# Reading a nanobody interface on a DUF600 family protein

How does a nanobody hold a site where an exposed strand edge lies among aromatic side chains and charges of both signs? Backbone groups need hydrogen-bond partners, rings favor nonpolar cover, and charges need compensation for any water they lose. Our target, a DUF600 family protein, poses all three demands. Every structure and outcome here comes from computation, and no affinity has been measured.

Target sequence: MQKQFEILNDICKIFYENLFKFDKIIYVYKFNPEEDWVGTRMTIFLNEEKIASNFSSEIKDRISNLSQKLHDEMQSHTGGDWRKFTLTINEERKAKTEFIYEIQSCMDEFKN

Starting nanobody: EVQLVESGGGLVQAGGSLRLSCVASGIITDDLIMAWYRQPPGNERDWVATIYKDLLMYADSVKGRFTVSRDNAKNTLYLQMNSLEPEDTATYYCWDETRKIWGQGTLVTVSS

In silico complex, binder last:
């Protein structure tokens, strides 16, 4: 089994172990090593409403650390260097991933 | 005018943990961009972490170890600091970017 799929499964397991019921999870991990930052966003929907996660700091750290490991594994295997990862999990626990290779700007997150 | 007051600093051994608090004298909401900065002895003030709505951002030097959060009901911004290293020694400042307000700082000293 390729290690990148093991890492992705581990990320999904953390969500499944810490959320009893959800319609949709959207997790975003993005980073810019030249500007020395990492950004994450986590959005959970239940009954068509956005709900707050009650994830501990340790759980949030595990997800972000695995996301970085996913990047490092994919880069070492394929040579690709994505800068943004989006994981979407639906209510049937089917996961979809999207990888964006464009260099990310932190300023785009603060547009009002 | 809103004031920000940090607390929770102190002396801790390397590998230890601290939780910093920043209490605002007025209402804080998710629309505010709030951040933690730190100033190591003899150095410039460096950005540590930012929170804005569901976005969390971290400097590379603290990712996976520090977690920013807030509790709007308590008008409080938090910084959970784990796996502390001597290089984390600094005065830590709360910053309200939206309203351009600094706190007074709280000193964190990490001994080896």
């Amino acid at each position: 089994m390729q290690k990148q799929f093991e890492i992705l499964n581990d990320i999904c397991k953390i969500f499944y172990e810490n959320l009893f019921k959800f319609d949709k999870i959207i997790y975003v991990y993005k980073f810019n090593p030249e500007e020395d930052w990492v950004g994450t966003r986590m959005t959970i929907f239940l009954n068509e409403e956005k709900i707050a996660s009650n994830f501990s700091s340790e759980i949030k750290d595990r997800i972000s650390n695995l996301s970085q490991k996913l990047h490092d594994e994919m880069q070492s295997h394929t040579g690709g260097d994505w800068r943004k990862f989006t994981l979407t999990i639906n209510e049937e626990r089917k996961a979809k991933t999207e990888f964006i290779y464009e260099i990310q700007s932190c300023m785009d997150e603060f547009k009002n | 005018e809103v004031q920000l007051v940090e607390s929770g600093g102190g002396l801790v051994q390397a590998g230890g943990s601290l939780r910093l608090s920043c209490v605002a004298s007025g209402i804080i909401t998710d629309d505010l961009i709030m951040a933690w900065y730190r100033q190591p002895p003899g150095n410039e003030r460096d950005w540590v972490a930012t929170i804005y709505k569901d976005l969390l951002m971290y400097a590379d030097s603290v990712k996976g170890r520090f977690t920013v959060s807030r509790d709007n009901a308590k008008n409080t911004l938090y910084l959970q600091m784990n796996s502390l290293e001597p290089e984390d020694t600094a005065t830590y400042y709360c910053w309200d970017e939206t309203r351009k307000i600094w706190g007074q700082g709280t000193l964190v000293t990490v001994s080896s």

Numbering is sequential along each chain and follows no antibody scheme. In the starting model, binder L56 and Y58 in CDR2 and framework D60 form backbone hydrogen bonds with target T40, V38 and D36, respectively. Binder I33, T50, Y52, L55 and M57 gather around target F110.

Every substitution is in the binder, and each mutant is compared with the parent, the best design so far.

## 1. Y52F and L56I

Problem: Are Y52F and L56I together predicted to be deleterious to binding?

Solution: Yes, severely, and the parent stays. Binder Y52 rests against target F110, and L56 pairs with the backbone of target T40. The mutant has no reliable placement, so we have no new contacts to read and cannot divide the blame.

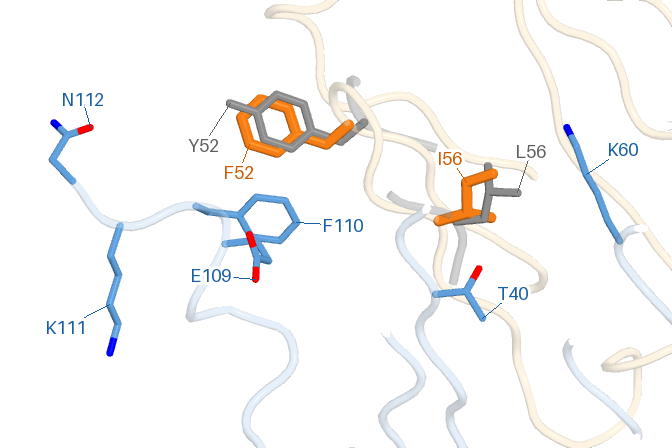
Y52F and L56I with target T40, K60, E109 and F110, showing old side chains in gray, new ones in orange and target residues in blue. Dashes in these pictures mark polar contacts in a single prediction; the description keeps to bonds found in a majority of the models.

## 2. Y52S and L56K

Problem: Is the Y52S, L56K mutant predicted to be the better binder?

Solution: No, it is predicted to be far worse and is set aside. Again no trustworthy pose emerges. Serine removes the ring beside target F110, while lysine puts a positive charge near target K60. Either could plausibly do harm.

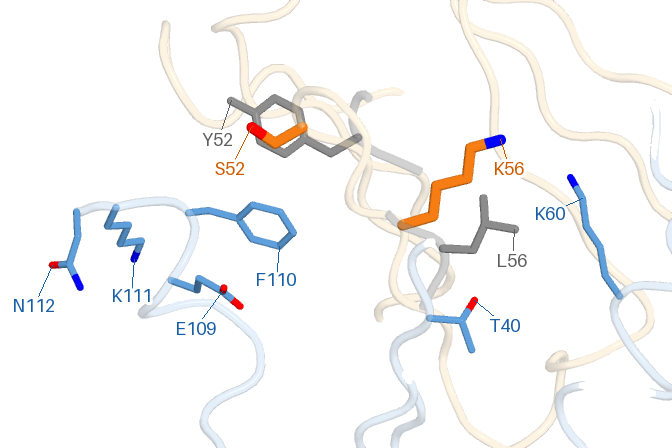
Y52S and L56K with target T40, K60, E109 and F110.

## 3. D54S

Problem: Is predicted binding improved by D54S?

Solution: It appears not; it worsens sharply, and we keep aspartate. Binder D54 forms salt bridges with target R41 and K50 and a hydrogen bond with target T43. With serine, the model cannot settle on a pose, suggesting that this basic patch needs a negative partner.

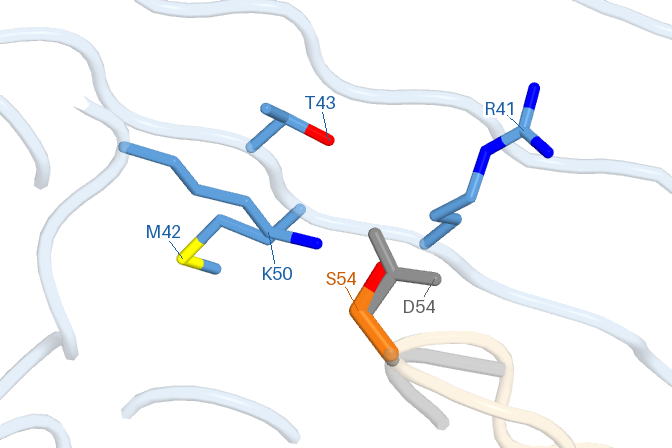
D54S with target R41, M42, T43 and K50.

## 4. I33L

Problem: Is I33L expected to be deleterious to binding?

Solution: Yes, and isoleucine stays. Leucine at this CDR1 position still touches target F110, but binder T50 and M57 lose their contacts with that ring. Moving the side chain's branch point probably disturbs the fit of the whole cluster.

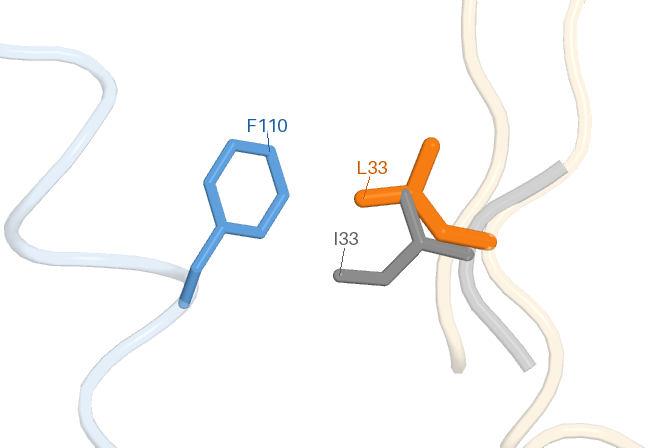
I33L with target F110.

## 5. A59H

Problem: Is the A59H mutant predicted to be the better binder?

Solution: Yes, and it becomes the parent. Alanine at this CDR2 position only grazes target D36, whereas histidine lies against it. Neighboring binder D60 also gains contact with target W37. The larger, polar ring seems to fill unused space beside the acidic residue.

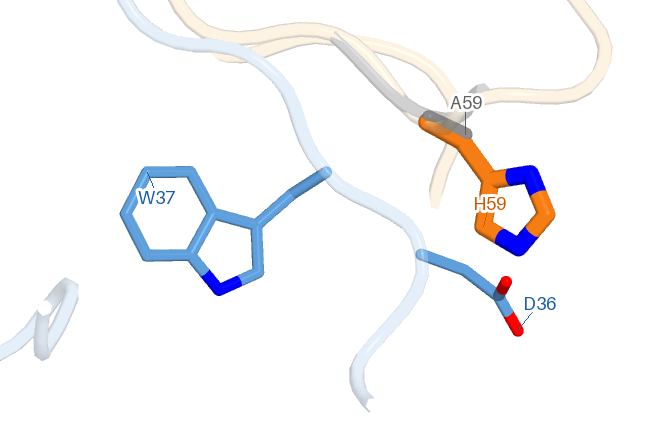
A59H with target D36 and W37.

## 6. L56E

Problem: Is predicted binding improved by L56E?

Solution: It appears so, and glutamate joins H59 in the parent. The backbone hydrogen bond to target T40 survives, and the new carboxylate forms a salt bridge with target K60. Leucine cannot offer that charge pairing, which is the likely source of the gain.

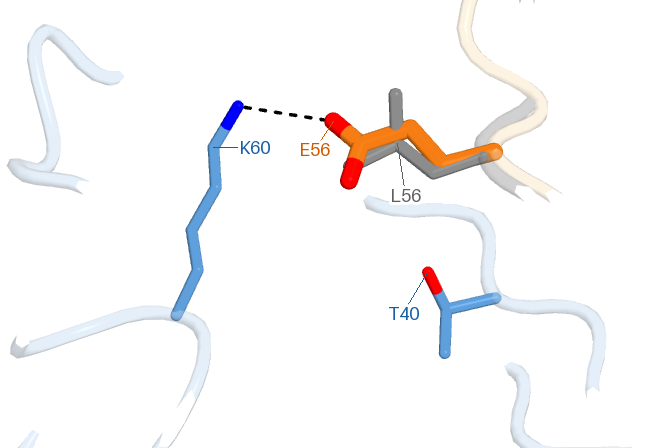
L56E with target T40 and K60.

## 7. E56Q

Problem: Is E56Q predicted to be deleterious to binding?

Solution: Yes, so glutamate remains. Glutamine preserves the backbone bond to target T40 but loses the salt bridge to target K60. Because the two side chains are nearly the same size, the comparison points to charge as the useful property.

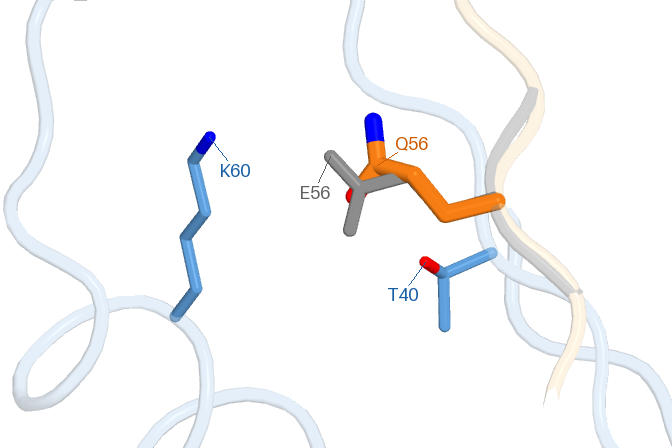
E56Q with target T40 and K60.

## 8. Y52F

Problem: Is the Y52F mutant predicted to be the better binder?

Solution: No, it is predicted to be comparable, and tyrosine stays. Both rings sit against target F110, so the hydroxyl seems dispensable. This casts suspicion on L56I in the first mutant, although the parent has changed since then.

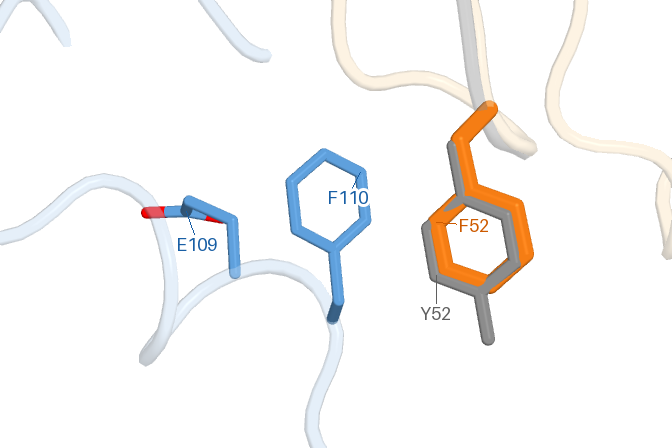
Y52F with target E109 and F110.

## 9. L55R and E56N

Problem: Is predicted binding improved by L55R with E56N?

Solution: It appears not; it falls steeply, and neither is kept. In the parent, binder L55 touches target E109 and F110, while E56 pairs with target K60. The mutant lacks a dependable pose. Asparagine gives up a useful charge, and arginine may sit poorly near target R41, but we cannot separate their effects.

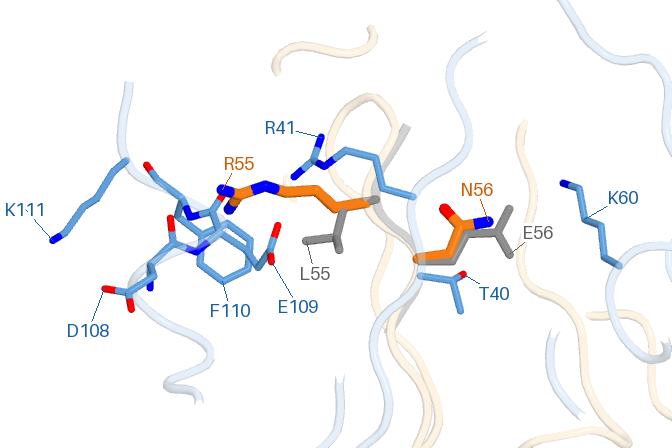
L55R and E56N, laid onto the parent's pose, with target T40, R41, K60, E109 and F110.

## 10. D54E and L55F

Problem: Are D54E and L55F together expected to be deleterious to binding?

Solution: No, they are predicted to be advantageous, and both enter the parent. Binder F55 keeps leucine's contacts with target E109 and F110 and adds K30, G39 and T40. Binder Y52 now reaches target E109 too.

Binder E54 still lies against target R41 and pairs with K50, but loses the R41 salt bridge and the T43 hydrogen bond. Broader packing may outweigh those losses, though neither substitution is tested alone.

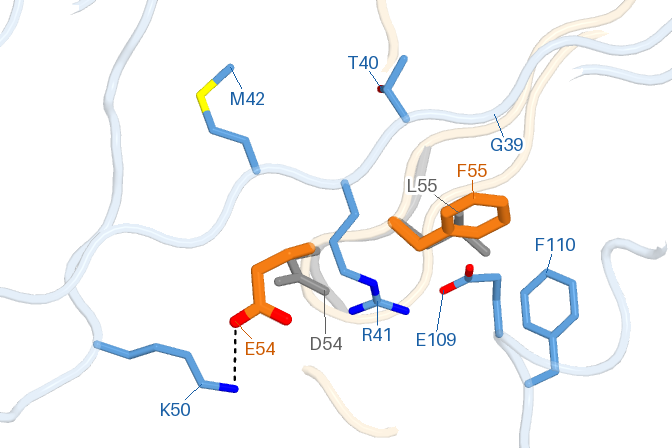
D54E and L55F with target G39, T40, R41, K50, E109 and F110.

## 11. Y52P

Problem: Is the Y52P mutant predicted to be the better binder?

Solution: No, it is predicted to be much worse and is dropped. Tyrosine touches target E109 and F110, whereas proline makes no lasting contact. Binder F55 also loses target F110, and binder D60 loses a hydrogen bond to the backbone of target W37. Proline's short reach and constrained backbone may unsettle CDR2.

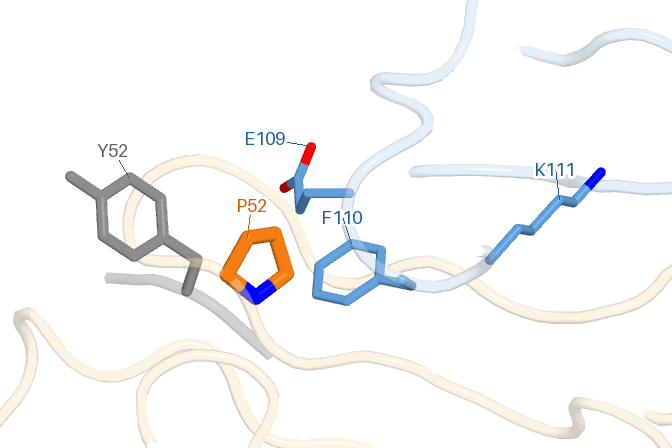
Y52P with target E109, F110 and K111.

## 12. Y52H

Problem: Is predicted binding improved by Y52H?

Solution: It appears not; it stays about level, and the parent stands. Histidine keeps the contact with target F110 and replaces packing on target E109 with a hydrogen bond to its backbone, adding another to target N112. These bonds may merely compensate for lost packing and displaced water.

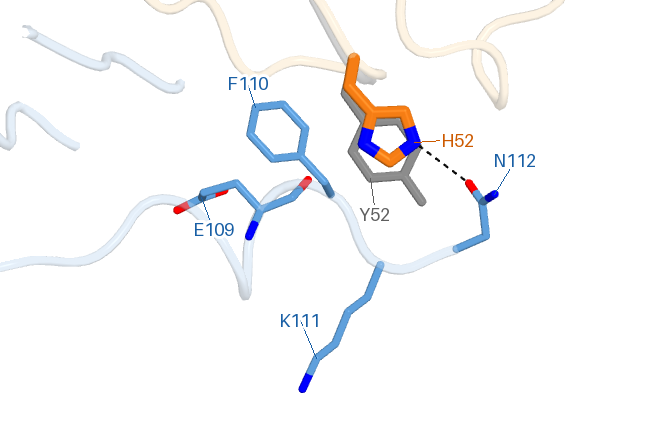
Y52H with target E109, F110 and N112.

## 13. E56Y

Problem: Is E56Y predicted to be deleterious to binding?

Solution: Yes, and glutamate again remains. Like glutamine, tyrosine keeps the backbone bond to target T40 without the salt bridge to target K60. Aromatic bulk apparently cannot replace the charge.

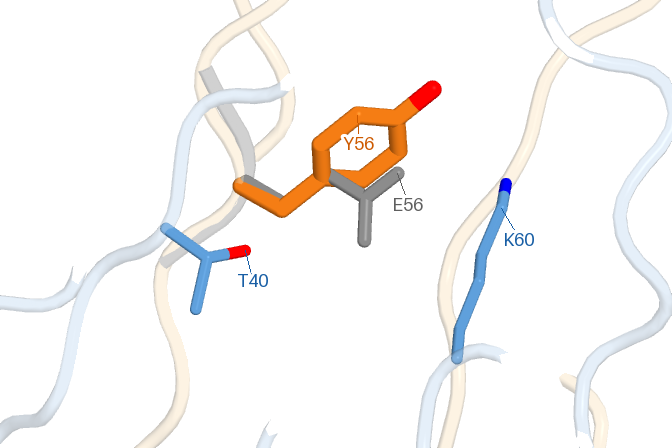
E56Y with target T40 and K60.

## 14. Y52R

Problem: Is the Y52R mutant predicted to be the better binder?

Solution: No, it is predicted to be comparable, so we retain tyrosine. Arginine gives up packing on target E109 but hydrogen-bonds to the backbones of target E109 and K111, and to N112. Like tyrosine, phenylalanine and histidine, it lies against target F110, which may matter more than the extra bonds.

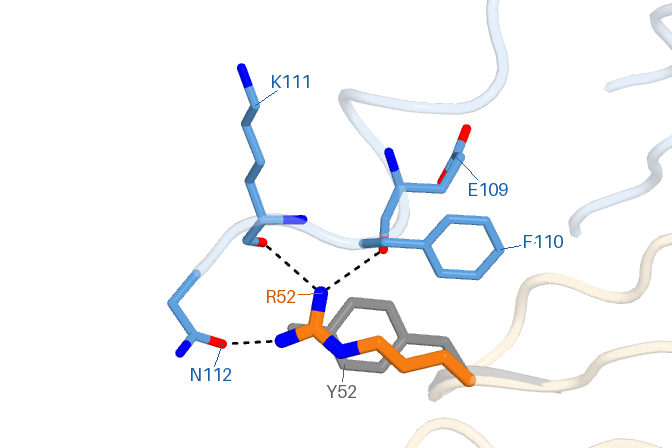
Y52R with target E109, F110, K111 and N112.

## 15. F55D

Problem: Is predicted binding improved by F55D?

Solution: It appears not; it worsens, and phenylalanine stays. Aspartate abandons the ring's contacts with target K30, G39, T40, E109 and F110, turning to form a salt bridge with target R41. Binder I33 picks up target E109, but these gains seem too small to repay the lost packing.

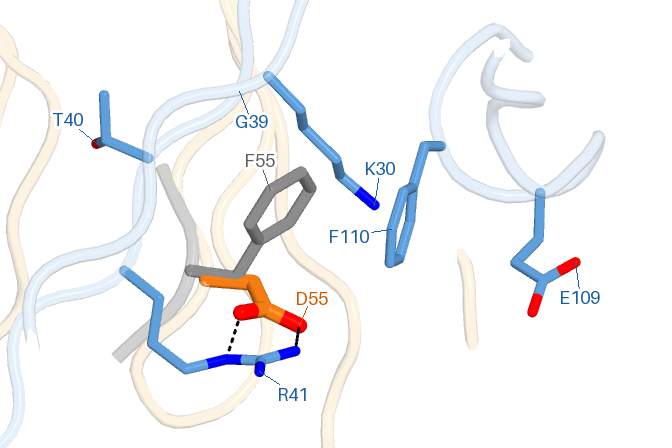
F55D with target K30, G39, T40, R41, E109 and F110.

## 16. I33V and F55M

Problem: Are I33V and F55M together expected to be deleterious to binding?

Solution: Yes, and neither is carried forward. The smaller V33 still touches target F110. Binder M55 retains target K30, G39, T40 and E109 and adds R41, but misses F110. Thinner cover around that ring is a plausible cause, and either substitution could contribute.

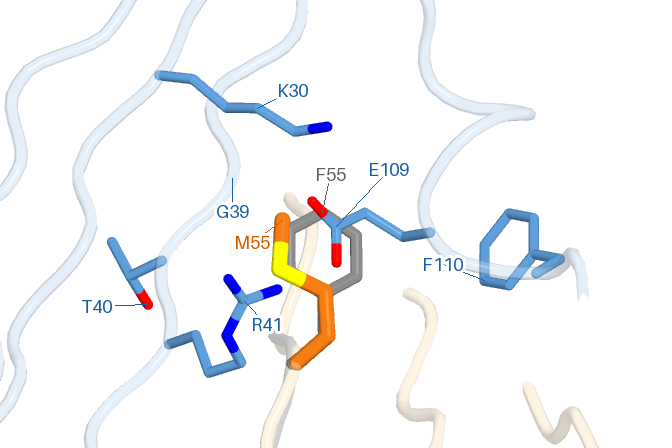
F55M with target K30, G39, T40, R41, E109 and F110.

## 17. F55Q

Problem: Is the F55Q mutant predicted to be the better binder?

Solution: No, it is predicted to be far worse, and the parent stands. Glutamine exchanges all of the ring's contacts for one with target R41, and binder Y52 loses target E109. It forfeits the packing as aspartate does, and its lack of a compensating salt bridge may explain the larger drop.

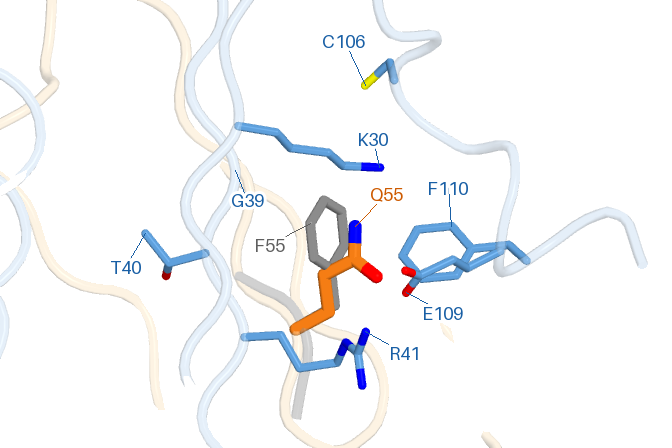
F55Q with target K30, G39, T40, R41, E109 and F110.

## What this target wants

The best design comes from mutant 10 and carries D54E, L55F, L56E and A59H. It is predicted to bind far better than the starting nanobody, with a confidently modelled interface.

Final nanobody: EVQLVESGGGLVQAGGSLRLSCVASGIITDDLIMAWYRQPPGNERDWVATIYKEFEMYHDSVKGRFTVSRDNAKNTLYLQMNSLEPEDTATYYCWDETRKIWGQGTLVTVSS

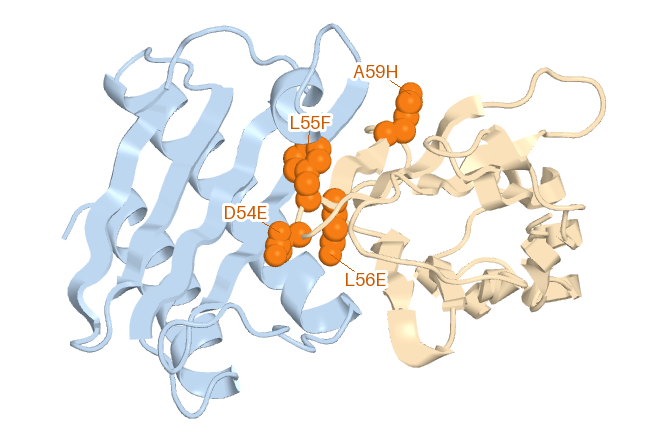
The final complex, with the target pale blue, the binder pale orange and side chains that differ from the start as orange spheres.

The predictions favor a CDR2 that runs along the target's strand edge, with backbone hydrogen bonds from binder positions 56, 58 and 60. They favor acidic side chains at 54 and 56, facing target K50 and K60, and histidine over alanine at 59, beside target D36. Binder W47 meets target W37, and framework K63, T67 and Q80 add further contacts, but these positions remain untested.

Around target F110, the models prefer isoleucine at binder position 33 and phenylalanine at 55, alongside T50 and M57. Position 52 is more permissive, accepting tyrosine, phenylalanine, histidine or arginine, all of which reach that ring.

The predictions argue against removing the charge at 54 or 56, and against leucine at 33, proline at 52, and aspartate or glutamine at 55. They favor new polar contacts where these add to the interface without sacrificing the packing around target F110.